# Substitutions in a minibinder against the terminase Nu1 subunit

The target was the Nu1 subunit of terminase, a phage DNA packaging protein from Alphaproteobacteria.

Target sequence: MDNVVTAKQLADLIGITTEHVRRHQQAGVVFKTGRDKYLLRESIRGYCEHLRGVASGRGGDSAVATLTAERARQAREHADNTALKNAALRKELVPATDVVRGWADILTKVRAALLAVPSRVWQQAPHLTAEDKNIIDAELRLALAALGEGE

Starting binder sequence: SDEERVDRFEELFDKVKDNVKKIAEDFAKLASGKEPSEEDKEIMKEIARNAKELVEDGNELLEVLEEIAENGGKQERFVEILERFEEFDEMLN

Predicted complex (target, then binder):
């Protein structure tokens, strides 16, 4: 548990923004193990190695970069296995209703995502008539209003 | 049975994911057009049909999950289901 932190905690610890943490995660420098969960030790090590790489510039960095990438891959794989093992060892009960709520939350996001798409499309598709846009907007809103209501 | 409920979950889950992808692809087709075409109307009908199917399957999956929750189950199953949900949630982002 001490080795798992939020993006904000990690950002505060190393003195960067949470957006920079996300960018470093995408670049393989820091290590995410779940939603808003980062491996503290591995991420600090990766960030420090990143800074050393930036300071050194190029040169024989290809071999070092390859070794660092392999260490990052192994660290991520180990952390993923450890997180699953820790959950099982704690025998922390997942309430059965969490699966129902989880799906309802996903359906809410699906509705929001699909209702947001038409506004972007309509800006890029001036060839569609206002009538066409209104018809599909109305049908989509009507259909998606029932999503997640159940019964 | 528990195995039948899990099989139904997997079937519906995959169908909902596929429907979301198909709707997104159809909107991309509409956005790529340069001039009015008769194909646009068929794409819009397909979006509406896939949206209706998405709602039916998504709501049915809620019922299947309620049955899984009510009939109890192994914690490993619940964890696996939530992991599938996390993957889907990341796809939506």
């Amino acid at each position: 548990m001490d080795n798992v932190v939020t993006a904000k905690q990690l950002a505060d610890l190393i003195g960067i923004t949470t957006e920079h943490v996300r960018r470093h995660q995408q670049a393989g420098v820091v290590f995410k193990t779940g939603r808003d969960k980062y491996l503290l030790r591995e991420s600090i090590r990766g960030y420090c190695e990143h800074l050393r790489g930036v300071a050194s510039g190029r040169g024989g960095d290809s071999a070092v970069a390859t070794l660092t990438a392999e260490r990052a891959r192994q660290a991520r794989e180990h952390a993923d296995n450890t997180a699953l093992k820790n959950a099982a060892l704690r025998k922390e009960l997942v309430p059965a209703t969490d699966v129902v709520r989880g799906w309802a939350d996903i359906l809410t996001k699906v509705r929001a995502a699909l209702l947001a798409v038409p506004s972007r499309v309509w800006q890029q598709a001036p060839h569609l008539t206002a009538e066409d846009k209104n018809i599909i907007d109305a049908e989509l809103r009507l259909a998606l209003a029932a999503l997640g209501e159940g019964e | 049975s528990d195995e039948e409920r899990v099989d139904r979950f997997e079937e519906l889950f995959d169908k909902v994911k596929d429907n979301v992808k198909k709707i997104a692809e159809d909107f991309a087709k509409l956005a790529s057009g340069k001039e009015p075409s008769e194909e646009d109307k068929e794409i819009m009908k397909e979006i509406a049909r896939n949206a209706k199917e998405l709602v039916e399957d998504g709501n049915e999956l809620l019922e299947v999950l309620e049955e899984i929750a009510e009939n109890g189950g192994k914690q490993e199953r619940f964890v696996e289901i939530l992991e599938r949900f996390e993957e889907f949630d990341e796809m939506l982002n």

All structures here were computed, so every effect on binding is a prediction rather than a measurement.

## Round 1: Gly58Ala + Asp89Glu

In the binder's second helix, Gly58 made a backbone hydrogen bond to target Trp103, while Asp89 in its third helix formed a salt bridge with target Lys109. Lengthening both residues gave a variant that underperformed the starting design in silico.

Ala58 met target Leu107, but the hydrogen bond was gone, and Glu89 only grazed target Ile106 and Lys109. Losing either polar interaction could have explained the decline. The starting design remained the current lead.

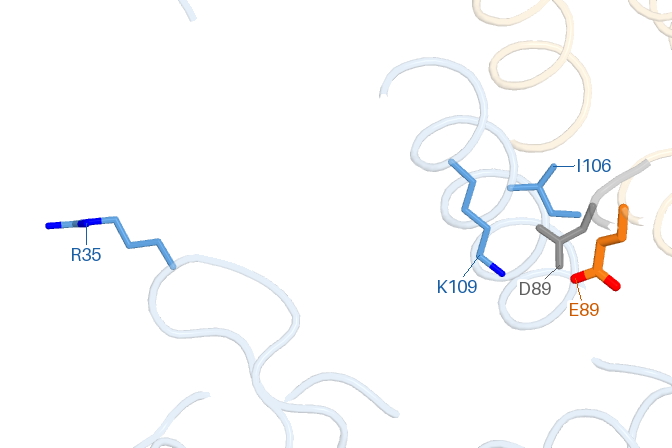
Asp89Glu beside target Ile106 and Lys109, with the old side chain gray, the new one orange and target residues blue. In every panel, a dashed line is a polar contact in that particular model; a bond that most other predictions lack is treated as absent in the text.

## Round 2: Leu30Phe + Leu61Tyr + Phe85Leu

Binder Leu30 had lightly brushed target Val121, Ala125 and His127. Leu61 had rested against target Trp103, and Phe85 had covered target Val99, Gly102, Trp103 and Ile106.

The triple substitution came out far behind in the prediction, with no reliable placement on the target. Leucine may have underfilled the patch beneath Phe85, or the added rings may have crowded their surroundings.

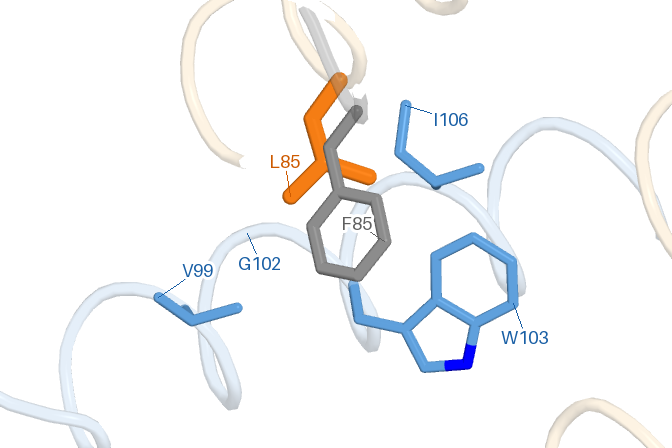
Phe85Leu with target Val99, Gly102, Trp103 and Ile106.

## Round 3: Phe27Ile + Phe78Ala

Two binder rings gave way to smaller side chains. Phe27, in the first helix, had contacted target Val117, Pro118, Val121 and Leu140, and Phe78, in the third, had touched target Ala96 and Val99. The pair outperformed the starting design in silico and became the current lead.

Ile27 kept only target Val117, and Ala78 met target Val94. Elsewhere, binder Leu30, Ala31 and Lys52 picked up target Val121, Gln124 and Leu147, respectively. Removing bulk perhaps let the helices settle differently, although neither substitution could be credited alone.

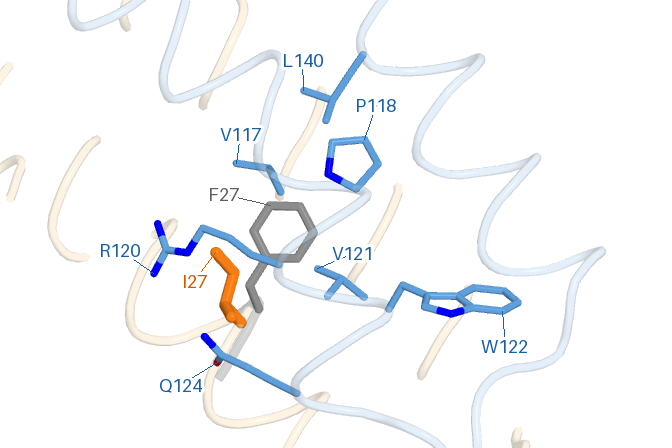
Phe27Ile among target Val117, Pro118, Val121 and Leu140.

## Round 4: Ala31Ile + Asp40Ala + Glu56Val

Binder Ala31 had touched target Gln124, and Glu56 had touched target Leu147. Asp40 had hydrogen-bonded to target His127 while leaning on target Leu128. In the prediction, this variant fell behind the current lead.

Ile31 and Val56 found no new partners, Ala40 lost steady contact, and binder Ile47 left target Ile136. The extra hydrophobic surface apparently offered little in exchange for the missing hydrogen bond.

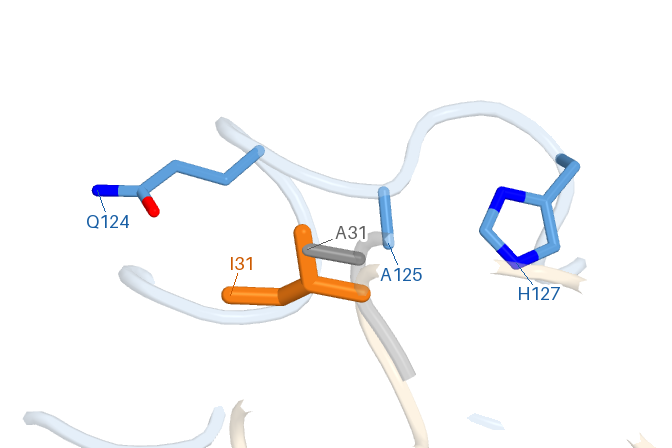
Ala31Ile near target Gln124, Ala125 and His127.

## Round 5: Ala51Leu + Leu54Lys

Midway along the binder's second helix, Ala51 and Leu54 had both sat against target Leu114, with Leu54 also reaching target Val110. Their replacements underperformed by a wide margin in silico.

No dependable complex emerged. Burying a lysine's charge among hydrocarbon side chains is costly, which made Lys54 a plausible cause, though Leu51 may also have lacked room.

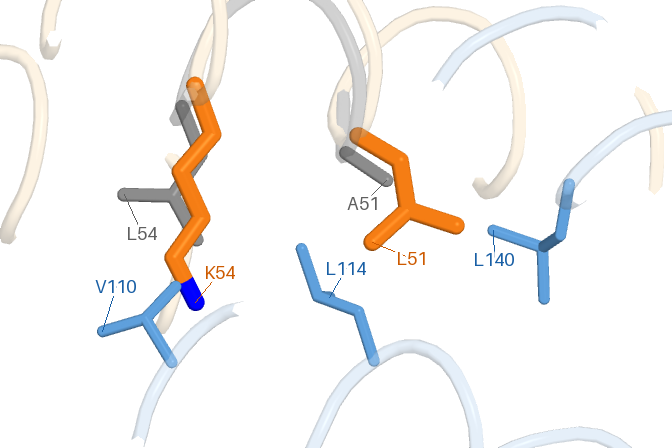
Ala51Leu + Leu54Lys overlaid on the earlier design's pose, with target Val110, Leu114 and Leu140.

## Round 6: Lys41Arg + Ala48Asp + Glu66Asp

Along the same binder helix, Lys41, Ala48 and Glu66 had contacted target Ile135, Glu139 and Val100, respectively. The prediction put the substituted design far behind the current lead.

Its position on the target was uncertain. Two substitutions preserved charge, but Asp48 introduced an acid beside target Glu139, so repulsion was a likely contributor.

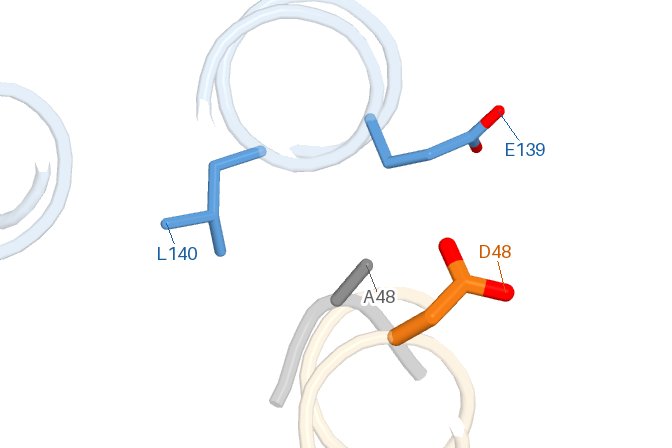
Ala48Asp beside target Glu139 and Leu140.

## Round 7: Leu30Pro + Ala31Leu

Near the end of the binder's first helix, Leu30 had touched target Val121, and Ala31 had touched target Gln124. This pair heavily underperformed in silico.

The model gave no trustworthy binding arrangement. Proline lacks the amide hydrogen used in helical hydrogen bonds and may have distorted this turn, although a contribution from Leu31 could not be excluded.

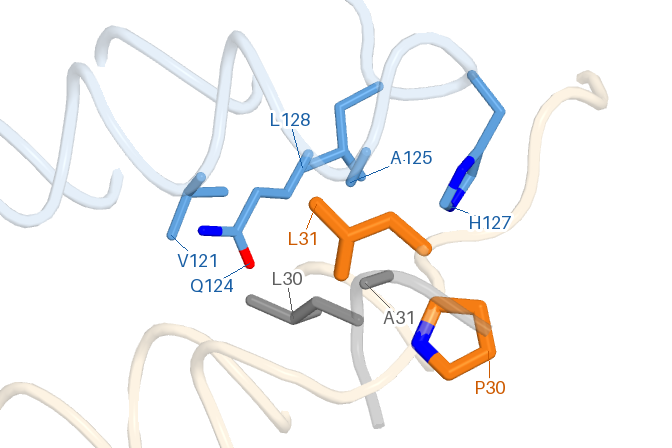
Leu30Pro + Ala31Leu overlaid on the earlier design's pose, with target Val121, Gln124 and His127.

## Round 8: Leu61Phe + Leu82Arg

Binder Leu61 had lain against target Trp103, and Leu82, in the third helix, against target Val94 and Val99. With both leucines replaced, the design came out far behind in the prediction.

New contacts could not be assigned with confidence. Arginine's charge probably suited the two valines poorly, and a rigid ring at position 61 may have been hard to accommodate.

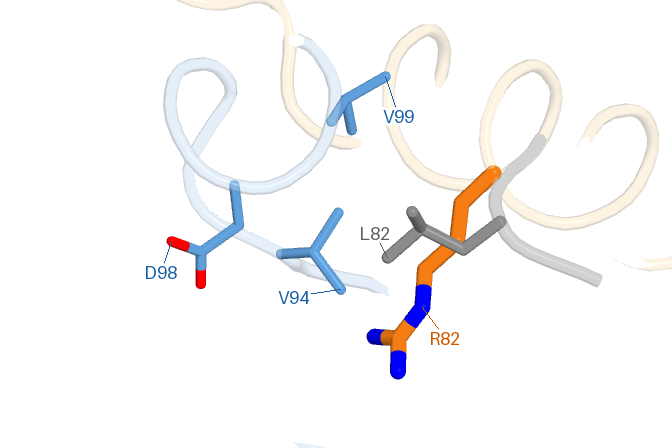
Leu82Arg with target Val94, Asp98 and Val99.

## Round 9: Lys52Ala + Leu61Phe

Binder Leu61, next to target Trp103, again became phenylalanine, this time alongside the shortening of Lys52, which had contacted target Ala143 and Leu147. In silico, the variant greatly underperformed the current lead.

Phe61 still touched target Trp103, Ala52 kept only target Ala143, and binder Lys41 lost target Ile135. These modest changes did not explain so large a drop. However, every variant with a ring at position 61 had fared very poorly, suggesting limited space there.

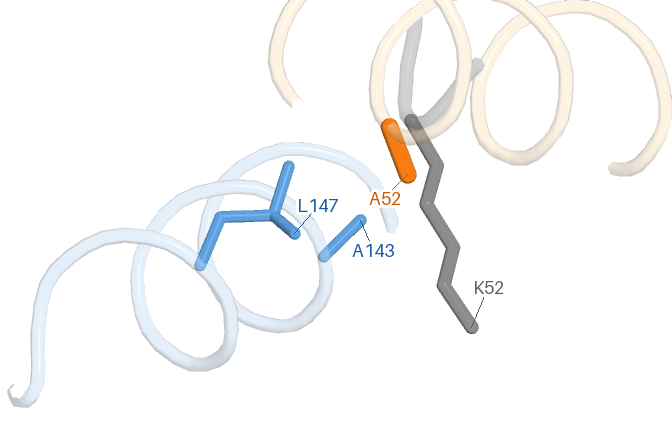
Lys52Ala beside target Ala143 and Leu147.

## Round 10: Ala24Tyr + Ile27Phe + Leu61Gly

Binder Ala24 had lacked a consistent partner, Ile27 had reached only target Val117, and Leu61 had contacted target Trp103. The combination came out ahead in the prediction and was carried forward as the current lead.

The binder shifted on the target. Tyr24 covered target Leu114 and Val117, while the restored Phe27 regained target Pro118, Val121 and Leu140. Gly61 hardly met the target, but binder Phe9, Val20 and Ile23 engaged target Trp103, Val110 and Leu114, respectively. Broader hydrophobic packing along the first helix probably helped, though each substitution's share was unresolved.

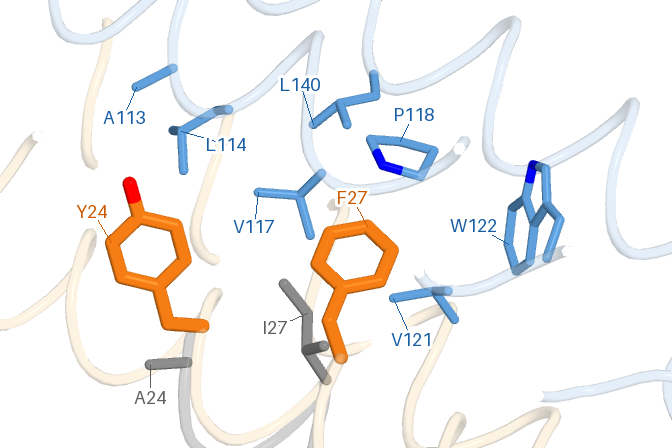
Ala24Tyr + Ile27Phe with target Leu114, Val117, Pro118, Val121 and Leu140.

## Round 11: Asp40Ala + Leu92Gly

Binder Asp40 had held its hydrogen bond to target His127 and its contact with target Leu128. Leu92, near the binder's C terminus, had rested on target Lys109 and Val110. Trimming both left the design behind in the prediction.

Ala40 only skimmed target Leu128, and Gly92 made no lasting contact. As in round 4, the lost hydrogen bond may have mattered, here compounded by lost packing.

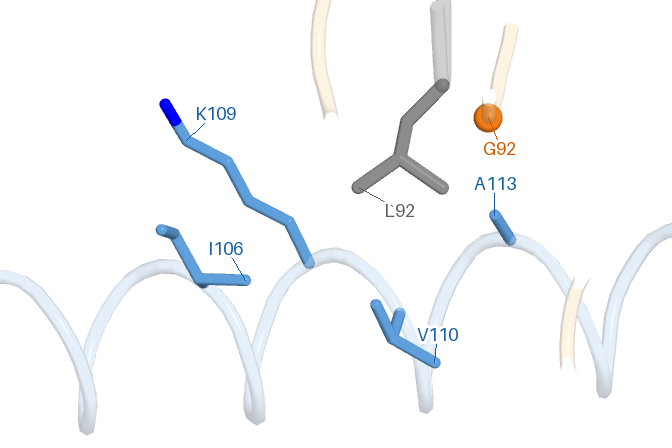
Leu92Gly near target Lys109, Val110 and Ala113.

## Round 12: Gly58Met + Leu92Trp

Larger residues replaced binder Gly58, whose backbone bonded to target Trp103, and Leu92, which touched target Lys109 and Val110. The result underperformed the current lead in silico.

Met58 kept the hydrogen bond and contacted target Trp103, Ile106, Leu107, Val110 and Leu147, while Trp92 met target Val110 and Ala113. Yet binder Val20 and Leu54 both lost target Val110, and Leu54 also lost target Leu147. The new bulk seemed to displace existing packing.

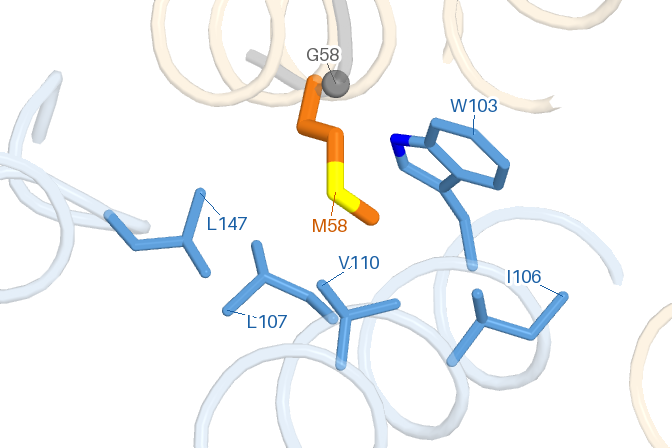
Gly58Met among target Trp103, Ile106, Leu107, Val110 and Leu147.

## Round 13: Met44Val + Ile68Lys + Lys74Arg

Binder Met44 had contacted target Asp132, Ile68 had just reached target Ala96, and the loop residue Lys74 had touched target Leu93. This variant came out about level in the prediction, and the current lead was retained.

Val44 met target Ile135 and Ile136, and Lys68 settled on target Ala96. Arg74 lay against target Leu93 and Val94, hydrogen-bonding to the former's backbone. Gains and losses may have cancelled, since binder Ile47 left target Ile136.

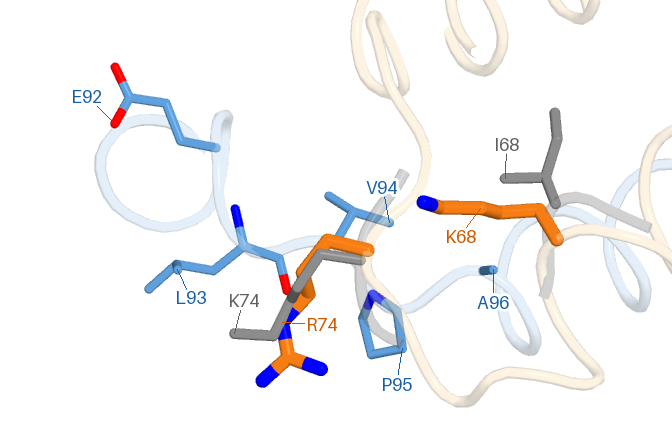
Ile68Lys + Lys74Arg beside target Leu93, Val94 and Ala96.

## Round 14: Ala48Ile

In the binder's second helix, Ala48 had touched only target Glu139. The single substitution outperformed the current lead in silico and was kept.

Ile48 retained that contact and added target Ile136 and Leu140, while binder Phe27 and Leu30 gained target Trp122. The benefit belonged to this substitution alone. A larger nonpolar side chain probably filled hydrophobic space that alanine left open and that aspartate, in round 6, was ill suited to occupy.

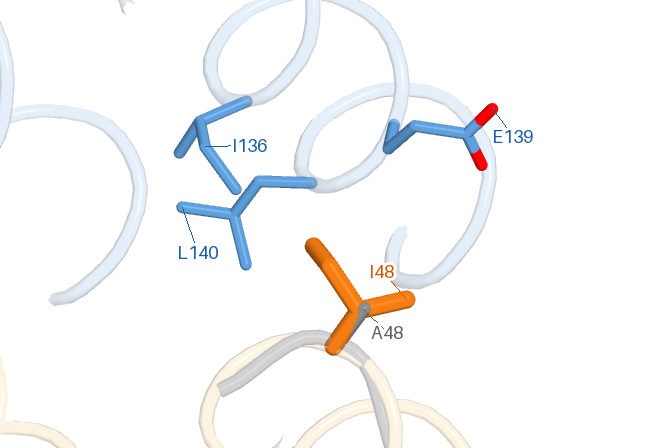
Ala48Ile with target Ile136, Glu139 and Leu140, the old binder overlaid on the new pose.

## Round 15: Val16Tyr + Met44Trp + Ala69Ser

Binder Val16 had touched target Trp103, Met44 had spanned target Leu128, Asp132 and Ile136, and Ala69 had met target Ala96. Together, the substitutions came out behind in the prediction.

Tyr16 added target Leu107 and Val110, Trp44 kept only target Ile136, and Ser69 retained its partner. As in round 12, binder Val20 and Leu54 lost target Val110, again suggesting crowding.

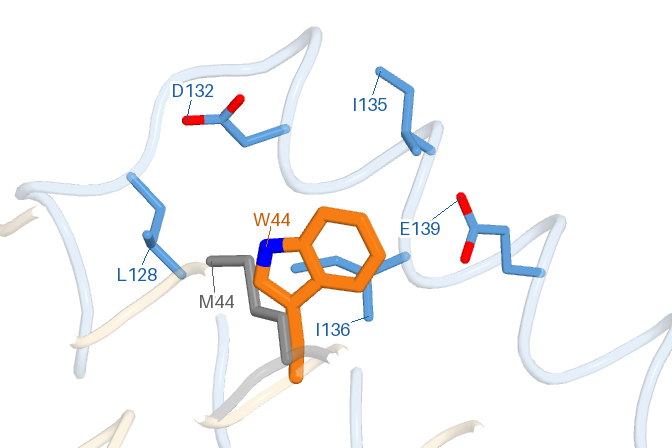
Met44Trp near target Leu128, Asp132 and Ile136.

## The resulting design and what the predictions favored

The best design overall was that of round 14, which came out far ahead of the start in the prediction and differed from it by Ala24Tyr + Ala48Ile + Leu61Gly + Phe78Ala.

Final binder sequence: SDEERVDRFEELFDKVKDNVKKIYEDFAKLASGKEPSEEDKEIMKEIIRNAKELVEDGNEGLEVLEEIAENGGKQERAVEILERFEEFDEMLN

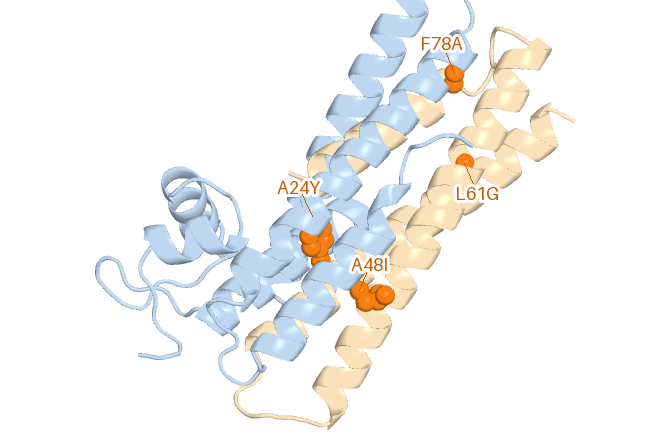
The whole final complex, with the target pale blue, the binder pale orange and side chains that differ from the start as orange spheres.

The predictions favored a long hydrophobic binder face. Binder Phe9, Phe13, Val16, Leu62, Leu65, Phe85 and Phe88 surrounded target Trp103, while Val20, Leu54 and Leu92 covered target Val110. Aromatic residues at binder positions 24 and 27 lined the target from Leu114 to Trp122, and isoleucine at 48, the best-isolated preference, reached target Ile136 and Leu140. Small residues were favored at binder positions 58, 61 and 78, as were the aspartates at 40 and 89, the latter pairing with target Lys109, although this evidence came from combined substitutions.

The predictions disfavored variants with new charges at binder positions 48, 54 or 82, proline at 30, a ring at 61, or extra bulk at 16 or 58. Larger side chains appeared useful where space was vacant, and costly where they displaced existing contacts.